A flat, mixed protein surface poses an awkward chemical problem: greasy patches ask for close, water-excluding contact, while the charged groups between them lose their water when a binder lands and want something in return. The target here was an antibiotic biosynthesis monooxygenase from Flavobacteriales, and the binder was an antibody Fv, a VH paired with a VL. When these notes speak of an effect on binding, they mean a computed prediction, not a measurement, and the structures are computed too.

The target sequence, which may be one domain of the protein: MLDALIVRVVRLTFSPDKVAAFDALYGRFESRIQAQPGCRMVRAMKVSDHPCQRATLSFWETQEDLDTYRKSALFAEVWPAAKALFAAPPEAQSYELNGDVPGAIFGA

The starting VH and VL, numbered straight through each chain: VH: EVQLVESGGGLVQPGGSLRLSCAASGFILSSHVIHWVRQAPGKGLEWVASILSKYDITSYADSVKGRFTISADTSKNTAYLQMNSLRAEDTAVYYCARRMPYIAVSDSYNDNEALEYWGQGTLVTVSS VL: DIQMTQSPSSLSASVGDRVTITCRASQSVNIEVAWYQQKPGKAPKLLIYSTDELQSGVPSRFSGSRSGTDFTLTISSLQPEDFATYYCQQDYGSVWTFGQGTKVEIK

Co-folded model of the target and the binder:
């Protein structure tokens, strides 16, 4: 039996003049984050009715994979760059997914 | 050994300009967030500006927007603060500082954003 | 803008006293508060980051704590070398704010 899939949501708030810079920065890093061991998916999302907010949604095979990413050289590069753009404290939460996600979400 | 050395301070008249330098050694400046923090005589600390030059990310305090420009020269491992339209209230010791490297924390979203390394400061006096 | 209101602005205490300095954030800053010590003629020195994490080389008599938006620096037993001005600082995003400082004088 595999460990529960980990879902991580990170919510970010930017000043109006910094949000486009974040979108560009994320675009430079998305494929490298996706390539991390155990990363099944990562996406940035806009927050409805909040044009200066973003969220990232990611899926990890295990908590150890997420923890390894957060200790990685990649994270140490991307996080300081993103943080320099924030207008408010980031909010992050991890969830243990109840059951596996159908392959159609990752493959569709 | 990480070191930051400020230079370029001096006496300048109101409306004048001055450029401060922050020479870094022991690390690659363009890969770290560098800050300018100032302290008026007998007063507290005031953040002025920051740069992460690898990604061309800059930020400014409202009190200096439009007058000050932070920049970096990667070939010299040096950050700069160009100060234009100087006012008497800009009189201060200007410090250059580097943010702590990221340190992973086990179960919380703690980021190490504190200023671990500081230069000695350079005095800017804006006086008629 | 997140403002950091620090109190008291100054205090006098004797060697061995427990000293408490408080900093109130105008809105939530989570745990992203640092404390600095500055002696006359010197650059600030980092004491505590992330509310309660002690910087390497800082004596264990220094500690930090949080209650909501109130952050506290405590010196459990004041020493002669602790004469200094102390600053809190929040570091959320692209705008950084310091408290106005607390001068600690040895009585």
């Amino acid at each position: 039996m595999l460990d529960a899939l980990i879902v991580r949501v990170v919510r970010l708030t930017f000043s109006p003049d910094k949000v486009a810079a974040f979108d560009a920065l994320y675009g430079r890093f998305e494929s490298r984050i996706q390539a991390q061991p155990g990363c099944r998916m990562v996406r940035a999302m806009k927050v409805s009715d909040h044009p200066c907010q973003r969220a990232t949604l990611s899926f990890w095979e295990t908590q150890e994979d997420l923890d390894t990413y957060r200790k990685s050289a990649l994270f140490a590069e991307v996080w300081p760059a993103a943080k320099a753009l924030f207008a408010a404290p980031p909010e992050a939460q991890s969830y243990e997914l109840n059951g596996d996600v159908p392959g159609a979400i990752f493959g569709a | 050994e990480v070191q930051l050395v400020e230079s370029g301070g001096g006496l300048v008249q109101p409306g004048g300009s001055l450029r401060l330098s922050c020479a870094a050694s022991g690390f690659i400046l363009s890969s770290h967030v560098i800050h300018w923090v100032r302290q008026a005589p007998g007063k507290g600390l005031e953040w002025v500006a920051s740069i992460l030059s690898k990604y061309d990310i800059t930020s400014y305090a409202d009190s200096v927007k439009g007058r000050f420009t932070i920049s970096a020269d990667t070939s010299k491992n040096t950050a700069y603060l160009q100060m234009n339209s100087l006012r008497a209230e800009d009189t201060a010791v200007y410090y250059c500082a580097r943010r702590m490297p990221y340190i992973a924390v086990s179960d919380s979203y703690n980021d190490n954003e504190a200023l671990e390394y500081w230069g000695q400061g350079t005095l800017v006096t804006v006086s008629s | 803008d997140i403002q950091m209101t620090q109190s008291p602005s100054s205090l006098s205490a004797s060697v061995g006293d427990r000293v408490t300095i408080t900093c109130r954030a105008s809105q939530s800053v989570n745990i992203e508060v640092a404390w600095y010590q500055q002696k006359p003629g010197k650059a600030p020195k980092l004491l505590i980051y992330s509310t309660d994490e002690l910087q390497s080389g800082v004596p264990s008599r220094f500690s930090g704590s949080r209650s909501g938006t109130d952050f506290t620096l405590t010196i459990s037993s004041l020493q002669p070398e602790d004469f200094a001005t102390y600053y809190c600082q929040q570091d959320y995003g692209s705008v950084w704010t310091f408290g106005q400082g607390t001068k600690v004088e040895i009585k």

The target site combined a greasy strip (F75, W79, P80, A81, A84, L85, then F86 to P90) with basic residues (R8, K18, R28, R70, K83) and the acidic E77. In the starting model, VH CDR-H2 covered the helix around A81: K54 paired with E77, Y55 packed over L25, F29 and A81, and I57 sat on A81, A84 and L85. CDR-H3 reached W79 and the basic residues, while VL covered the F86 to P89 end. Each round changed one residue of the running best, and the result can be guessed from the chemistry before reading on.

The first round took VH Y109E, in CDR-H3. Y109 packed on target R8, W79 and A92. The mutation came out level with the running best in the prediction, so Y109 stayed. E109 formed salt bridges with R8 and R70 and still touched W79, P90 and A92. Probably the new charge pairs roughly paid for the lost aromatic surface.

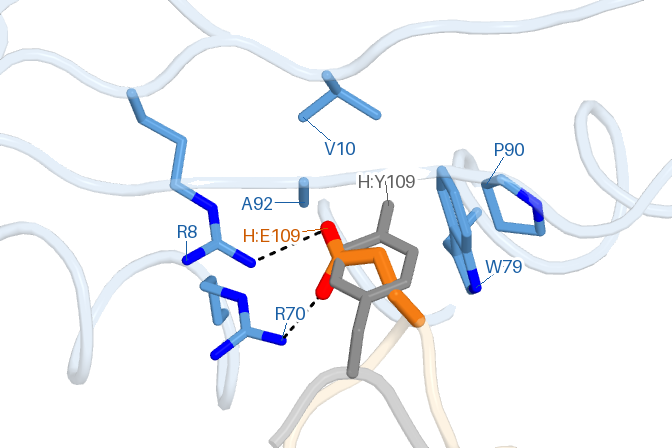
Close-up of VH Y109E with target R8, V10, R70, W79, P90 and A92; the old side chain is gray, the new one orange and the target's residues blue. Only one of the repeated predictions is pictured each time, with dashes for its possible hydrogen bonds; the text goes by what most predictions agree on, which may be fewer bonds.

Next door in CDR-H3 came VH S108E. S108 had only a glancing contact with target R70. The prediction could not separate the mutation from the running best, and S108 was kept. Although a glutamate near an arginine might be expected to pair with it, E108 held no steady contact with the target, which fits the lack of any change.

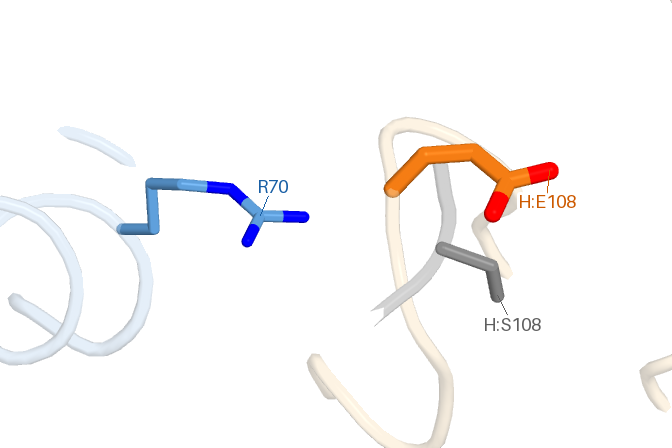
Close-up of VH S108E beside target R70.

Round three tried VH E113F, late in CDR-H3, where E113 lay against target K83. Again the two designs were about equal in the prediction, and E113 remained. F113 packed on P80 as well as K83, and VH Y102 also gained P80, but I57 lost A84 and R99 lost P80. The likeliest reading is an exchange of greasy contacts with little net gain.

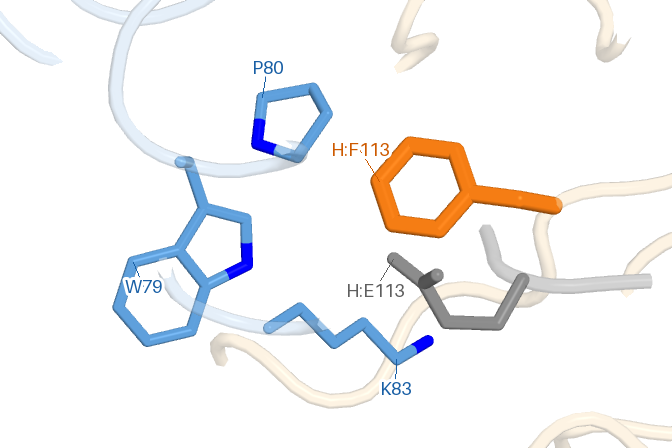
Close-up of VH E113F with target W79, P80 and K83.

The fourth round moved to VL CDR-L3 with Y92R. Y92 packed on target P89. No real difference was predicted, and the tyrosine stayed. R92 packed on P89 too, so the same proline was covered either way, perhaps by the long, carbon-rich part of the arginine.

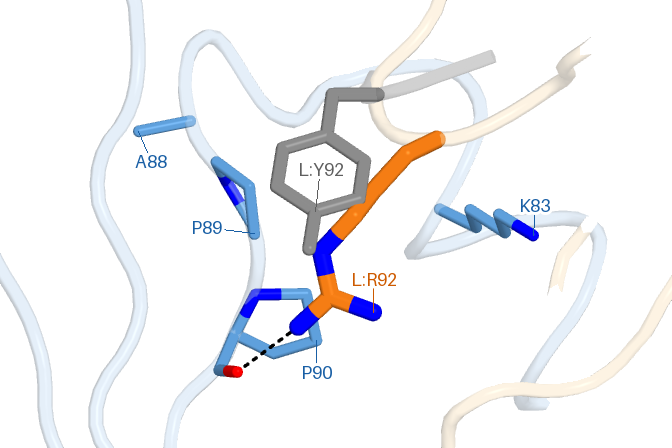
Close-up of VL Y92R with target K83, A88, P89 and P90.

VH Y102F, in CDR-H3, removed a single hydroxyl. Through its side chain, Y102 made an H-bond to the backbone of target R70, while its ring packed on F75, A76 and W79. The mutation matched the running best in the prediction without passing it, so Y102 was retained. F102 kept all three packing contacts but not the H-bond, and the salt bridge from VL E32 to K83 also disappeared. The preserved aromatic ring probably mattered more than the hydroxyl.

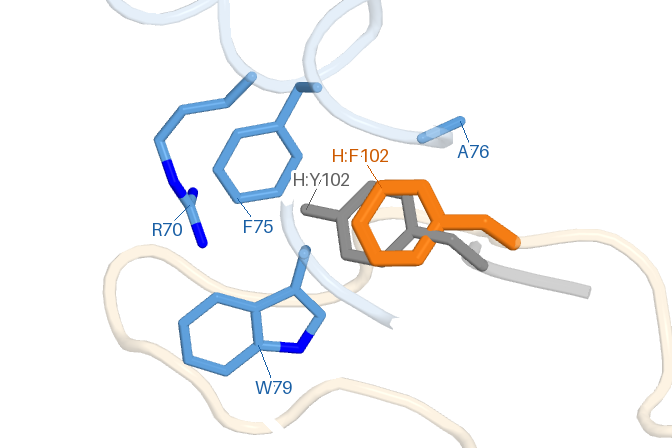
Close-up of VH Y102F with target R70, F75, A76 and W79.

Round six was VH R99Q, at the start of CDR-H3, where R99 packed on target P80. This one came out ahead in the prediction, and Q99 was carried forward into a new running best. Yet Q99 made no steady contact with the target, so the gain did not come from a new contact of its own. One possible reason is charge: the mutation took a positive group away from a face already rich in arginine and lysine.

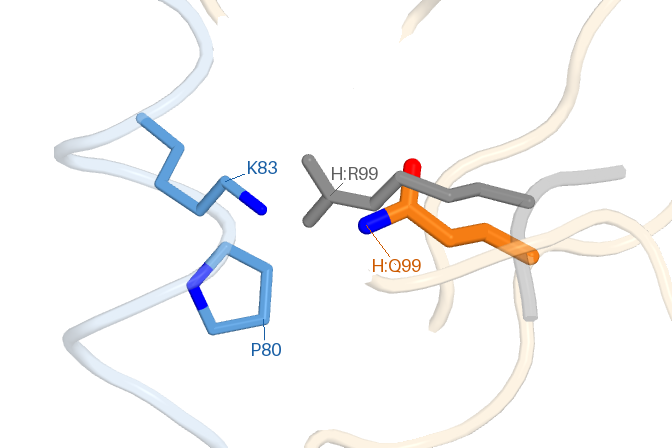
Close-up of VH R99Q with target P80 and K83.

VL S94W put a large aromatic into CDR-L3. S94 bonded to the backbone of target F86 twice, once through its own backbone and once through its side chain. The mutation came out behind in the prediction, and S94 was kept. W94 packed on A84 but made neither bond to F86, and VH T58 lost its backbone H-bond to K18. The bulky ring probably could not replace the polar contacts it displaced.

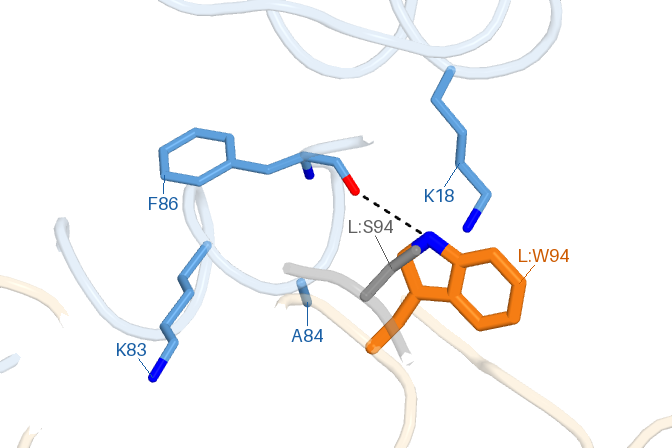
Close-up of VL S94W with target K18, K83, A84 and F86.

The eighth round, VH V33L, lengthened a greasy side chain in CDR-H1. V33 had no steady contact with the target. The longer residue finished ahead in the prediction, and L33 joined the running best. It now packed on target A84, although VH E113 lost a salt bridge with K83. The extra reach over a greasy patch is a reasonable explanation.

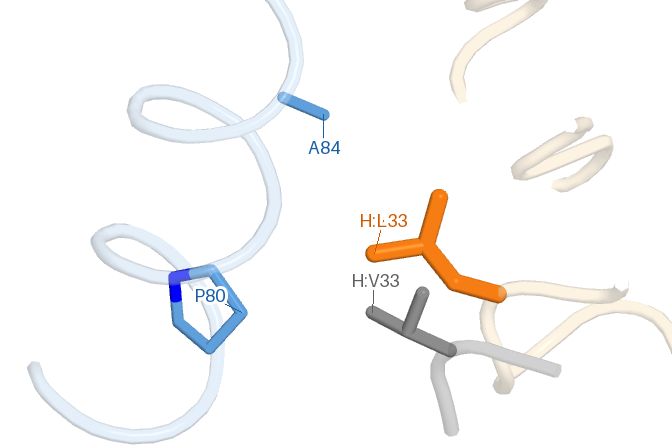
Close-up of VH V33L with target P80 and A84.

VL D91Q, in CDR-L3, swapped a charged side chain for a neutral one of similar polarity. D91 formed a salt bridge with target K83. Even so, the mutation was predicted to be better, and Q91 was carried forward. Q91 only grazed K83. Elsewhere VH I57 regained A84, and the backbones of VH S106 and D107 formed H-bonds to R70 and R8, while L33 lost A84 and VL S94 lost L85. Those distant changes may have helped, but the contacts do not settle why losing the salt bridge paid.

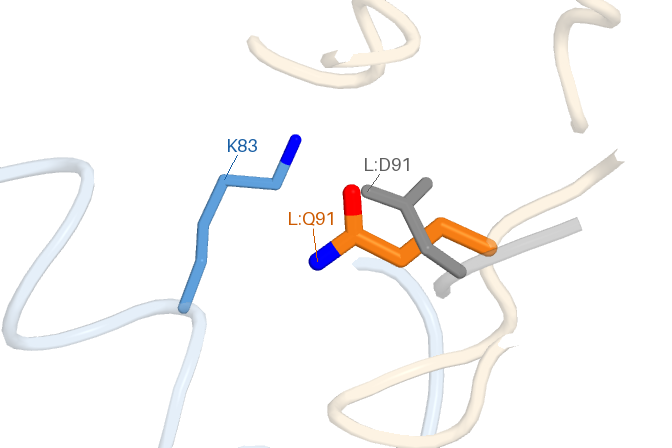
Close-up of VL D91Q beside target K83.

Round ten tested the greasy center of CDR-H2 with VH I57T. I57 packed on target A81, A84 and L85. The threonine version fell behind in the prediction, so I57 stayed. T57 still touched A84 and L85 but not A81, and the side chain of VH S59 lost its H-bond to the backbone of A84; a new contact from N110 to P90 did not make up the difference. A smaller, more polar side chain probably suits this greasy patch less well.

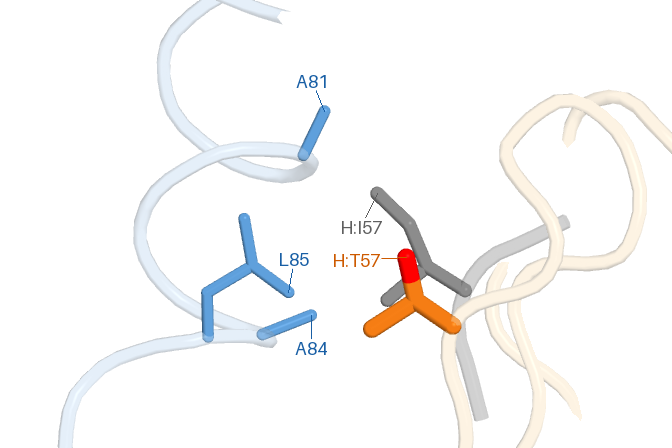
Close-up of VH I57T with target A81, A84 and L85.

VH Y109E then returned in the new background. Here Y109 had a fuller set of contacts, packing on target R8, V10, R70, F75, W79 and A92 and making a backbone H-bond to W79. Once more the mutation drew level in the prediction, and Y109 was kept. E109 paired with R8 and R70, retained the backbone bond and still packed on W79 and A92. As before, charge pairing seems to have offset the lost packing.

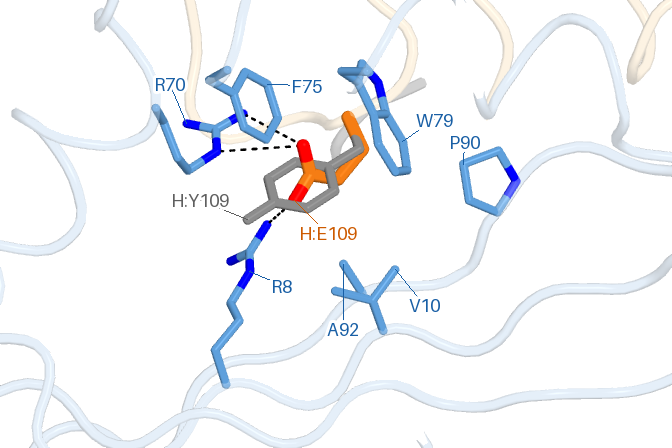
Close-up of VH Y109E in the later background, with target R8, V10, R70, F75, W79, P90 and A92.

VL S94N revisited CDR-L3. S94 packed on target A84 and held the F86 backbone through both its backbone and its side chain. The prediction put the mutation on a par with the running best, and the serine remained. N94 kept the backbone-to-backbone bond, turned its side chain to the backbone of A84 instead, and packed on A84, L85 and F86. One side-chain H-bond probably stood in for another.

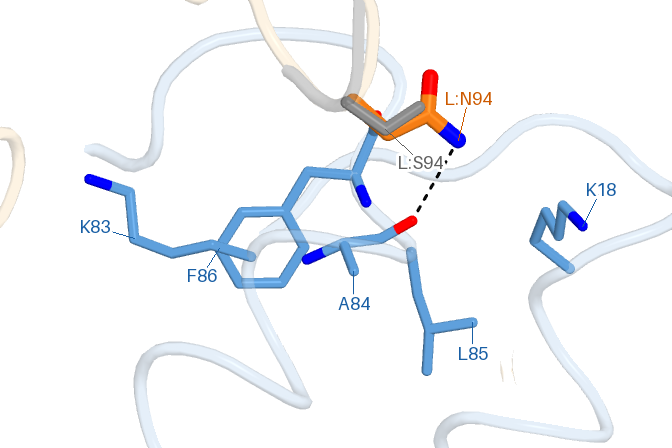
Close-up of VL S94N with target K18, K83, A84, L85 and F86.

Round thirteen, VH Y102V, removed the ring altogether. Y102 packed on target F75, W79 and P80. This mutation trailed the running best in the prediction and was dropped. V102 reached only P80, and a new salt bridge from VH D107 to R70 was not enough to compensate. Set beside the earlier phenylalanine, the result suggests that this position needs an aromatic ring.

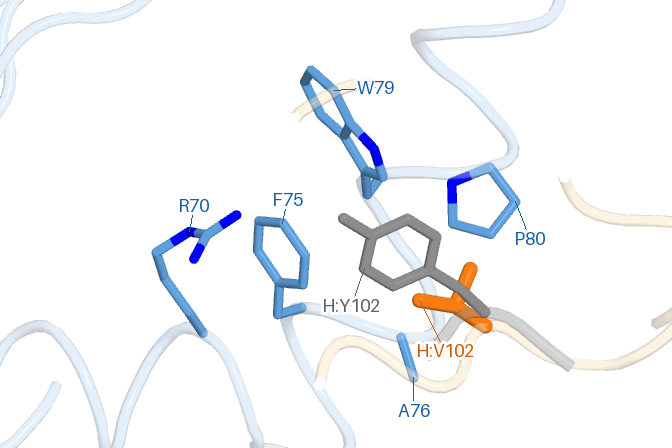
Close-up of VH Y102V with target R70, F75, A76, W79 and P80.

VL S94T added just one methyl group to the serine that gripped target F86. It too came out behind in the prediction, and S94 stayed. T94 packed on A84, L85 and F86 and kept the backbone-to-backbone bond, but lost the side-chain H-bond. In VH, D107 also gave up its salt bridge and backbone bond to R8. The lost polar contacts are the likely cost, though which of them mattered most is unclear.

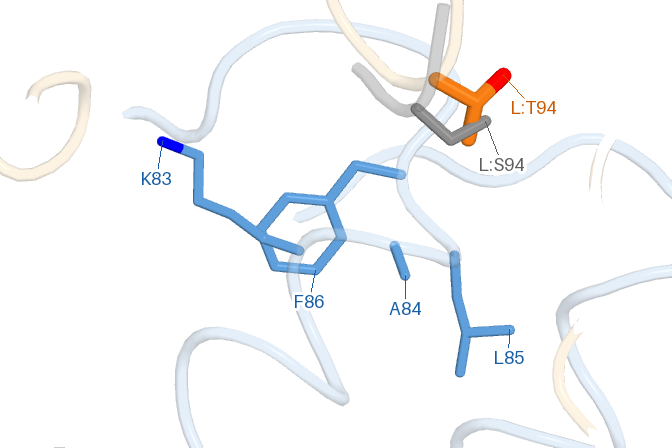
Close-up of VL S94T with target K83, A84, L85 and F86.

The last round placed a positive charge at the same CDR-H3 site, with VH Y109K. Y109 had the broad contacts described above, around target R8, R70 and W79. Surprisingly, the prediction called it even, and the tyrosine was kept. K109 had no steady contact with the target, as like charges nearby might lead one to expect. VH A104 gained packing on K71 and D111 an H-bond to W79, but several backbone bonds were lost, so the contacts do not explain the tie.

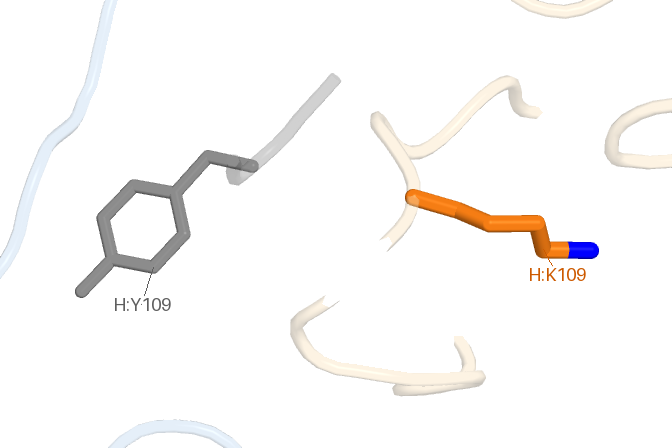
Close-up of VH Y109K, with the old binder laid onto the new pose and no target residue close enough to be drawn.

The overall best was therefore the starting Fv with VH R99Q, VH V33L and VL D91Q, and it was predicted to be far better than the start: VH: EVQLVESGGGLVQPGGSLRLSCAASGFILSSHLIHWVRQAPGKGLEWVASILSKYDITSYADSVKGRFTISADTSKNTAYLQMNSLRAEDTAVYYCARQMPYIAVSDSYNDNEALEYWGQGTLVTVSS VL: DIQMTQSPSSLSASVGDRVTITCRASQSVNIEVAWYQQKPGKAPKLLIYSTDELQSGVPSRFSGSRSGTDFTLTISSLQPEDFATYYCQQQYGSVWTFGQGTKVEIK

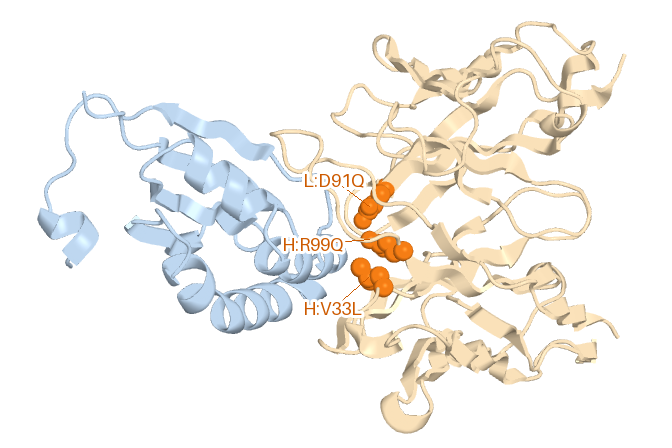
The whole final complex, with the target pale blue, the binder pale orange and the side chains that differ from the start shown as orange spheres.

What does this target want from a binder? The predictions favor a greasy CDR-H2 residue at VH 57, where isoleucine covers A81, A84 and L85, and an aromatic ring at VH 102 against F75 and W79. At VH 33, leucine was preferred to valine; it packs on P80 in the final model. VL 94 favors a small polar side chain that can H-bond to the target's backbone while leaving the backbone bond to F86 intact: serine and asparagine did equally well, whereas tryptophan and threonine fell behind. VH 109 tolerated tyrosine, glutamate and lysine, so its many contacts are a poor guide to its importance.

Charge calls for more caution. The predictions favored neutral glutamine over arginine at VH 99 and over aspartate at VL 91, even though the aspartate had paired with K83. A visible salt bridge is thus no guarantee of a predicted gain. K54 with E77 and D107 with R8 remain in the final model, but neither binder residue was itself mutated, so their value is untested. The things to avoid are trimming the greasy residue at VH 57, losing the ring at VH 102, and trading the polar grip at VL 94 for bulk.